A flat, greasy patch made largely of small side chains poses a hard recognition problem: it offers a binder little to grip, and any polar group buried against it must pay for the water it gives up. The target here, a Sel1 repeat family protein from Alphaproteobacteria, presents such a patch on its helices. Alanines alternate with a few larger aliphatic residues, and around them stand arginines, a glutamate, an asparagine and a glutamine, which can reward a well-placed polar partner. The binder was a minibinder of 76 residues. All structures and outcomes described here were computed by models; none was measured in a laboratory.

Target sequence: MSVAAAEMVGSADDLFRLGINFSVGRTGRADLVEAHKWFNLAAQRGSRSAILHREEIASELSAGEIARALRAAREWIATH
Starting binder sequence: SELEKKLKETARILAKAFNPDAKNLDEKIEKAVEAAKTPEDMAKRLAALVEEQIPNPQQAGWLDPEAVLLRVVRKS

Here is the predicted structure of the unmutated complex.
Amino acid sequence: MSVAAAEMVGSADDLFRLGINFSVGRTGRADLVEAHKWFNLAAQRGSRSAILHREEIASELSAGEIARALRAAREWIATH
Amino acid sequence: SELEKKLKETARILAKAFNPDAKNLDEKIEKAVEAAKTPEDMAKRLAALVEEQIPNPQQAGWLDPEAVLLRVVRKS
Repeated sequence: MSVAAAEMVGSADDLFRLGINFSVGRTGRADLVEAHKWFNLAAQRGSRSAILHREEIASELSAGEIARALRAAREWIATH
Repeated sequence: SELEKKLKETARILAKAFNPDAKNLDEKIEKAVEAAKTPEDMAKRLAALVEEQIPNPQQAGWLDPEAVLLRVVRKS
């Protein structure tokens, strides 16, 4: 599942897998801010696993990084 | 104190992330700090301010501001 495809249409499972891929850096360096964003969106659509992963990641992020993830999730919802 | 400064900045950053146009935020933060009796109390009061800025119940689950702010207290 590419980022573009998830951004257009995505089930909770699709968004959760995107969060996992960013958290482990499947296509490169891990990006925990992106992972947090996608876990928030997955949790909103019903992924209980995303809730657990989001909390684990939040404990490793600064307030600024959390804020960036929150803004990115809000912007995604506003445009999708 | 350095802890107080970090708690205030954390609260401001998180509140602005939910509501960039938050009004009187700095004043509310200072009042919460003045009222606090312990660092833990300060974190809880500041978390309540962050929660006020969350625009809808759907986003309320995206973050537990109290957990974040208490973690700042416990880390320091």

In the starting design, binder helix 1 lay along the patch. Its Thr10 and Ile13 touched target Ala63, Leu14 met Ile66, Ala17 met Ala67, and Phe18 covered Leu70. From helix 4, Trp62 reached across Asn40, Gln44, Leu70, Ala73, Arg74 and Ile77. Leu63, in the loop that follows, and Val68, on helix 5, both rested on Ile66, while Arg71, also on helix 5, reached Ala58 and Ser59. Each mutant below was built on the running best, which at first was this design.

The first mutant carried tyrosine in place of Leu14, on helix 1. It was predicted to bind worse, and the running best stayed as it was. Leu14 had packed against target Ile66; the model gave no reliable placement for Tyr14, so its new contacts cannot be described. The larger, partly polar ring was perhaps hard to accommodate in this version of the interface.

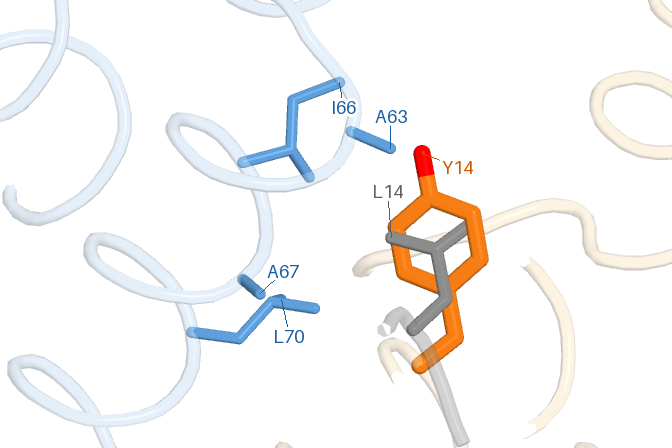
Tyrosine in place of Leu14, near target Ala63, Ile66, Ala67 and Leu70, with the old side chain in gray, the new one in orange and the target's residues in blue. These views use one predicted model apiece and draw its polar contacts as dashes; the text follows the consensus of the predictions, so the two can differ.

The next mutant placed aspartate in place of Pro20, in the loop after helix 1. Computed binding was about unchanged, so the substitution was not carried forward. Pro20 had only brushed target Arg74, whereas Asp20 formed a salt bridge with target Arg71. Binder Gln59 also gained a hydrogen bond to Arg74, but Leu63 lost its packing on Ile66. The attraction of opposite charges may have been offset by that lost hydrophobic contact.

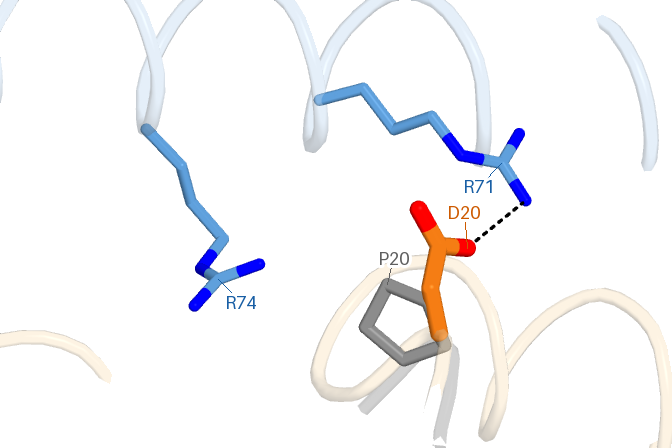
Aspartate in place of Pro20, beside target Arg71 and Arg74.

Asparagine in place of Asp64, in the loop between helices 4 and 5, came next. This mutant ranked level with the running best, which was kept. Asp64 had made no steady contact with the target, and Asn64 came only marginally near Glu55. Removing a negative charge probably mattered little where the side chain did so little.

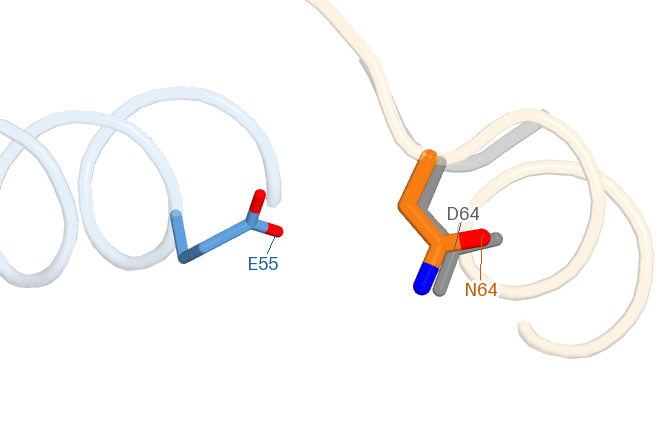
Asparagine in place of Asp64, near target Glu55.

Position 20 was then revisited, with glutamine in place of Pro20. Again there was no clear predicted change, and the running best stood. Gln20 lost even the slight contact with target Arg74, and Trp62 lost its side-chain hydrogen bond to Gln44. An uncharged side chain had no salt bridge to offer the nearby arginines, and the contacts do not show what balanced the small losses.

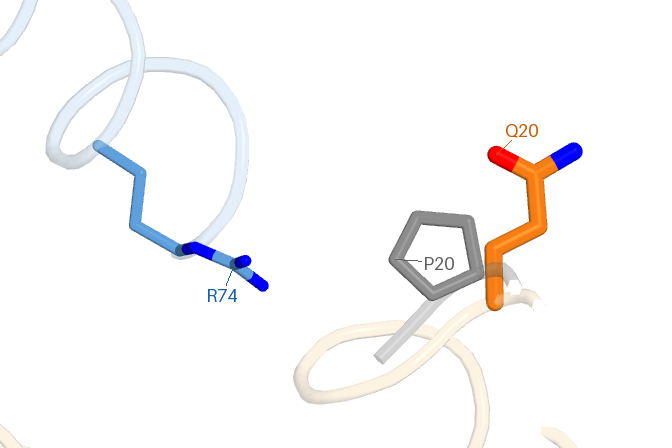
Glutamine in place of Pro20, near target Arg74.

A double mutant followed on helix 4: glutamine in place of Gly61 and aspartate in place of Trp62. It ranked lower and was set aside. Gly61 had made a backbone hydrogen bond to target Arg54, and Trp62 had been the broadest contact in the interface. Neither new residue was placed reliably. A small, charged aspartate is a poor substitute for a large aromatic ring over Leu70 and Ile77, which may explain part of the loss, but the two substitutions were not separated.

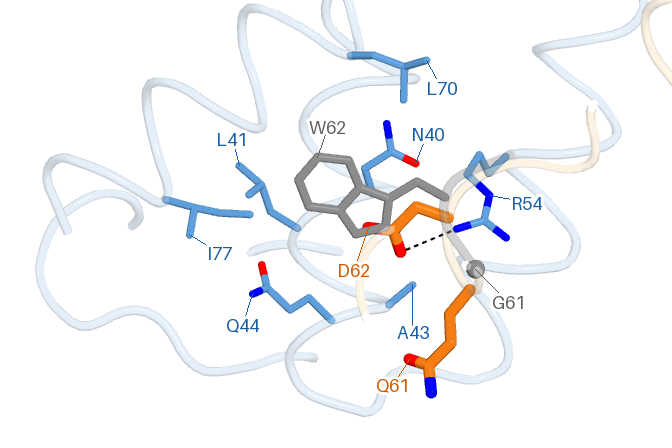
Glutamine in place of Gly61 and aspartate in place of Trp62, near target Asn40, Gln44, Arg54, Leu70 and Ile77.

The next substitution was tyrosine in place of Phe18, near the end of helix 1. It was predicted to diminish binding, and phenylalanine was retained. Phe18 had packed on target Leu70 while its backbone hydrogen-bonded to Arg74; Tyr18 had no dependable placement. The ring was conserved, so the likeliest culprit is the added hydroxyl, a polar group introduced where the old side chain met a leucine.

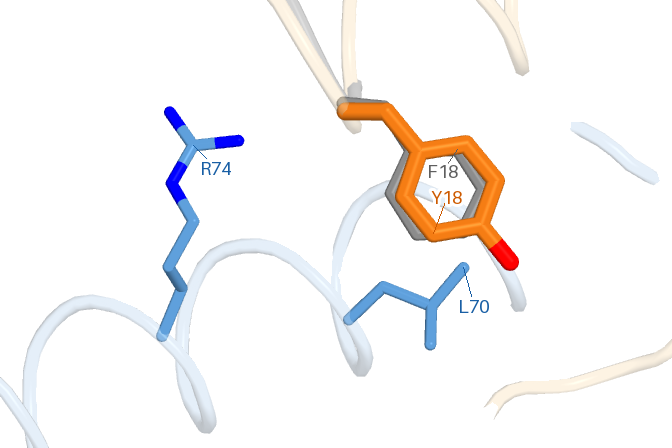
Tyrosine in place of Phe18, near target Leu70 and Arg74.

Another double mutant paired isoleucine in place of Leu14 with glutamine in place of Trp62. The result was a predicted loss, and the running best did not change. Leu14's contact with Ile66 and Trp62's wide coverage both gave way to side chains that the model could not place with confidence. Glutamine is polar and lacks the aromatic surface of tryptophan, a plausible contributor, though the isoleucine may have contributed too.

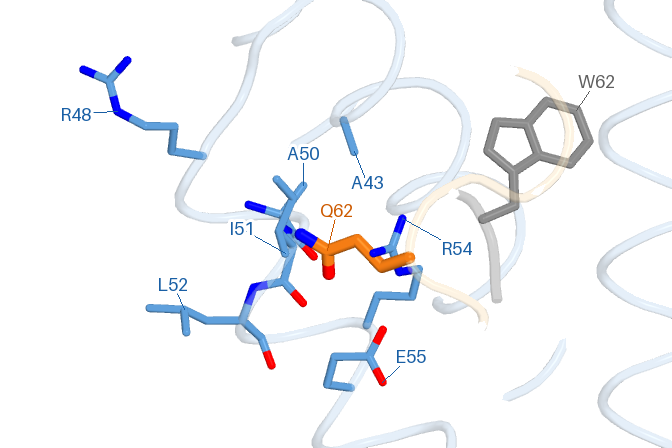
Glutamine in place of Trp62, laid onto the earlier design's pose, near target Arg48, Ile51, Leu52, Arg54 and Glu55.

Helix 1 was altered next, with valine in place of Ala17. This mutant was predicted to bind better and became the running best. Ala17 had touched only Ala67 with its side chain; Val17 packed on both Ala67 and Leu70, and the backbone hydrogen bond to Arg74 remained. Trp62 gained a backbone hydrogen bond to Asn40 but lost its side-chain bond to Gln44, and the packing of Gln58 on Gln44 and of Gln59 on Arg74 also disappeared. The extra hydrophobic bulk of valine probably outweighed these losses.

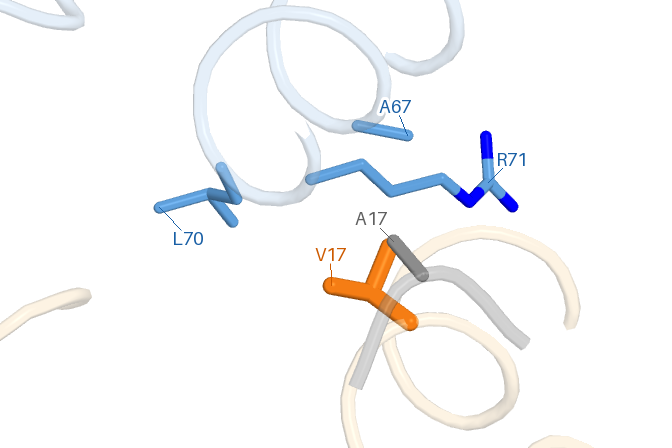
Valine in place of Ala17, near target Ala67, Leu70 and Arg71.

With Val17 in place, the next mutant carried asparagine in place of Trp62. Computed binding went down by a large margin, and tryptophan stayed. Trp62 had packed on Asn40, Gln44, Leu70, Ala73, Arg74 and Ile77, with backbone hydrogen bonds to Asn40 and Arg54. Asn62 could not be placed reliably. Its short, polar side chain could not replace so much hydrophobic surface, which is the likely reason for the fall.

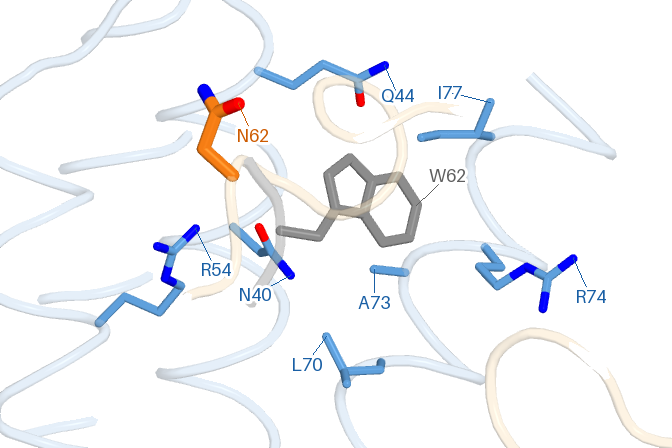
Asparagine in place of Trp62, laid onto the earlier design's pose, near target Asn40, Gln44, Leu70, Ala73 and Ile77.

Two substitutions then came together: methionine in place of Trp62 on helix 4, and phenylalanine in place of Val68 on helix 5. The pair gave a large predicted gain and became the running best. Met62 kept its packing on Asn40, Leu70, Ala73 and Arg74 and its backbone bond to Asn40, but gave up Gln44, Ile77 and the bond to Arg54. Phe68 spread from Ile66 onto Ala58 and Ala63. Elsewhere, Gln58 gained a backbone hydrogen bond to Gln44, Leu63 packed on Ile66, and Arg71 formed a salt bridge with Glu55. The added hydrophobic contact around position 68 may have helped, but nothing here divides the credit between the two.

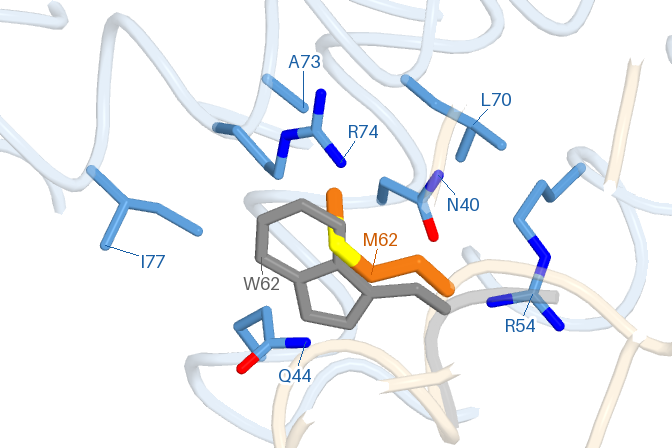
Methionine in place of Trp62, near target Asn40, Gln44, Leu70, Ala73 and Ile77.

Helix 1 then received tryptophan in place of Thr10 and threonine in place of Val17. This mutant ranked far lower, and the running best was kept. Thr10 had packed on Ala63, and Val17 on Ala67, Leu70 and Arg71; neither replacement was placed with confidence. Threonine is close to valine in size but carries a hydroxyl, a possible handicap against Leu70, while the much larger Trp10 may have been equally to blame.

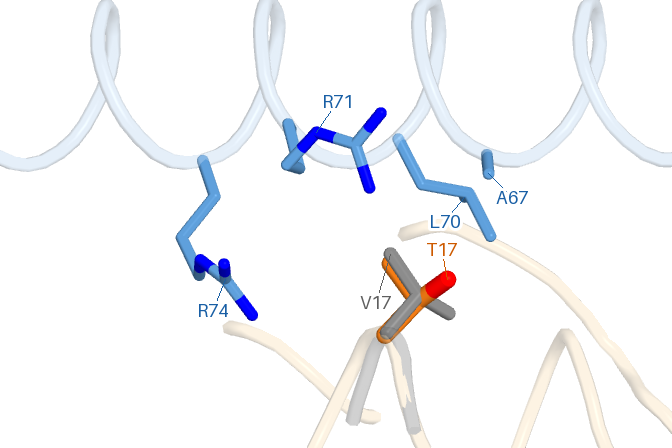
Threonine in place of Val17, near target Ala67, Leu70, Arg71 and Arg74.

Next, glutamine was put in place of Phe68, on helix 5. It was predicted to boost binding and joined Val17 and Met62 in the running best. Phe68 had packed on Ala58, Ala63 and Ile66; Gln68 kept only Ile66 but added a side-chain hydrogen bond to the backbone of Ala58. Met62 regained its backbone bond to Arg54, and Arg71 added a side-chain bond to the backbone of Glu55. Against this, Phe18 lost its packing on Leu70, Leu63 lost Ile66, and Asp64 came close to the like charge of Glu55. The likely advantage of glutamine is that it could satisfy a polar backbone group and still touch Ile66.

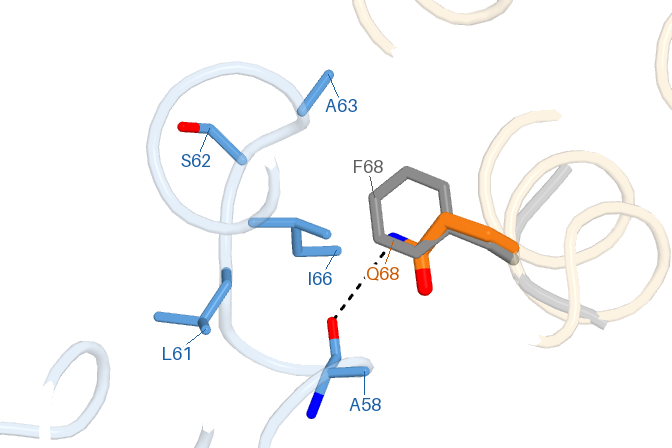
Glutamine in place of Phe68, near target Ala58, Leu61, Ala63 and Ile66.

Tryptophan in place of Leu14 followed. Predicted binding was worse, and Leu14 remained. By now Leu14 only grazed Ala63 and Ile66, whereas Trp14 packed on both and hydrogen-bonded to the backbone of Ala63. Gln68 gained a bond to Glu55 but lost its packing on Ile66, and Arg71 lost both its salt bridge and its hydrogen bond to Glu55. The loss of that charge pairing may have cost more than the bulky ring gained.

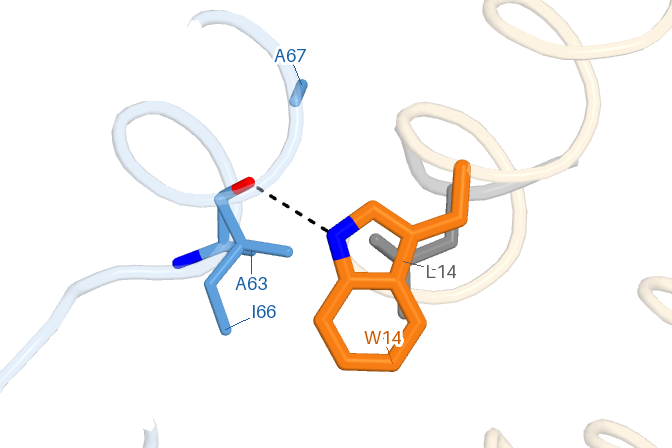
Tryptophan in place of Leu14, near target Ala63, Ile66 and Ala67.

The following mutant combined leucine in place of Gln59 with leucine in place of Met62, both on helix 4. It showed a large predicted loss and was not adopted. Leu59 still packed on Arg74 but lost the hydrogen bond to it. Leu62 kept Asn40 and Ala73 and gained Ile77, but lost Leu70 and the backbone bond to Arg54. Phe18 recovered a backbone bond to Arg74, and Asp64 moved away from Glu55. Losing the polar link to Arg74 is one likely cost; the pair alone cannot say how much each leucine contributed.

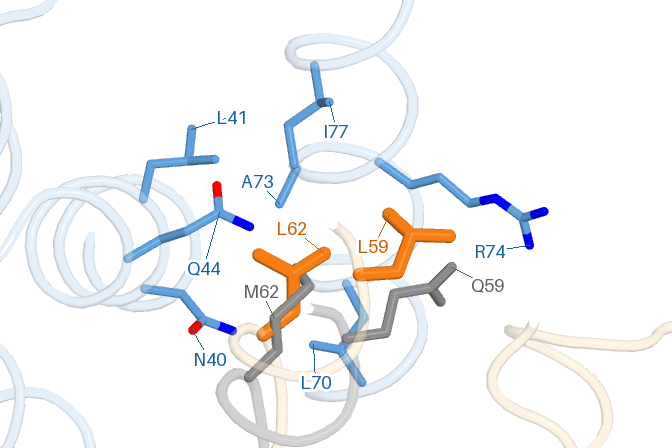
Leucines in place of Gln59 and Met62, near target Asn40, Leu70, Ala73, Arg74 and Ile77.

Leucine in place of Gln59 was then tried by itself. It ranked lower, though not by the large margin of the pair, and glutamine was kept. The only change in contact was the lost hydrogen bond to Arg74; the packing persisted. Leucine cannot make that bond, which probably accounts for the loss. The steeper fall of the pair suggests, without proving, that Leu62 was also unfavorable.

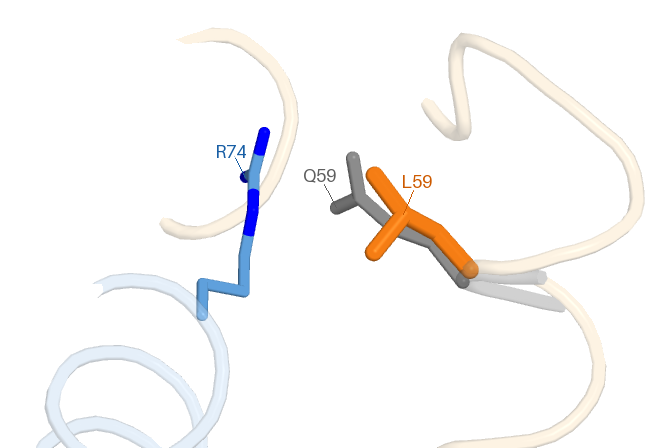
Leucine in place of Gln59, near target Arg74.

Tyrosine in place of Leu14 was tried again, now on the altered interface. Computed binding held about level, so Leu14 stayed. This time Tyr14 was placed, packing on Ala63 and Ile66. Gln68 gained a hydrogen bond to Glu55 but lost its packing on Ile66, while Asp64 no longer sat close to Glu55. The ring's added contact was perhaps balanced by the contact lost at Gln68.

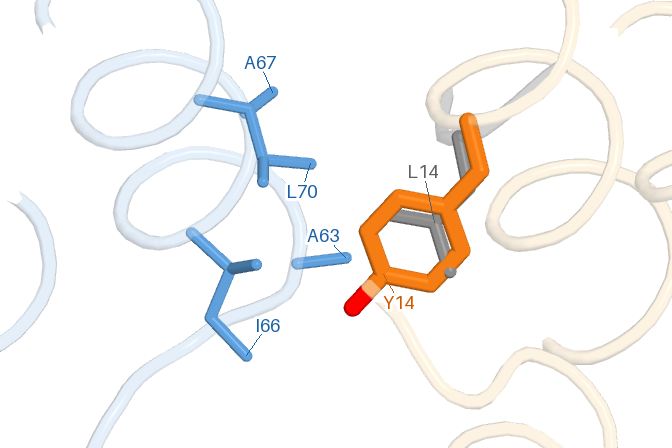
Tyrosine in place of Leu14 in the later interface, near target Ala63, Ile66, Ala67 and Leu70.

The overall best was therefore the mutant with Val17, Met62 and Gln68, predicted to bind far better than the starting design.

Final binder sequence: SELEKKLKETARILAKVFNPDAKNLDEKIEKAVEAAKTPEDMAKRLAALVEEQIPNPQQAGMLDPEAQLLRVVRKS

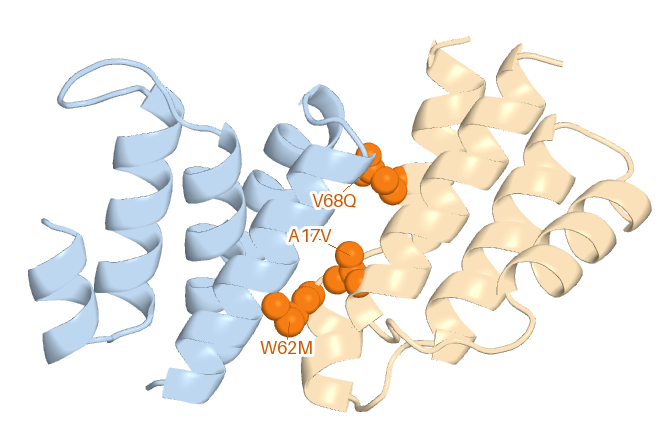
The whole final complex, with the target in pale blue, the binder in pale orange and the side chains that differ from the start shown as orange spheres.

For this target, the predictions favor a hydrophobic helix 1 laid along Ala63, Ala67 and Leu70. Position 17 wants a compact aliphatic side chain: valine surpassed alanine, while threonine failed only in company with Trp10. Position 18 favors phenylalanine over tyrosine. At position 14 leucine was never surpassed; tryptophan ranked worse, tyrosine was at best neutral, and isoleucine was seen only in a pair.

Position 62 carries much of the interface and calls for a large, hydrophobic side chain. Asparagine was strongly disfavored on its own, and aspartate and glutamine fell short in pairs. Methionine did well, though it arrived with Phe68, and leucine looks doubtful. Position 59 needs a polar side chain that can hydrogen-bond to Arg74, as glutamine does. Position 68 favors glutamine over phenylalanine, with a bond to the backbone of Ala58; it was never compared directly with the original valine. Arg71 of the binder, never varied, pairs with Glu55 and seems worth preserving.

Positions 20 and 64 offered little leverage in the substitutions tried. What the predictions advise against is polar replacement of the broad contact at 62, loss of the polar link at 59, and added bulk at 14 that disturbs the contacts around Glu55.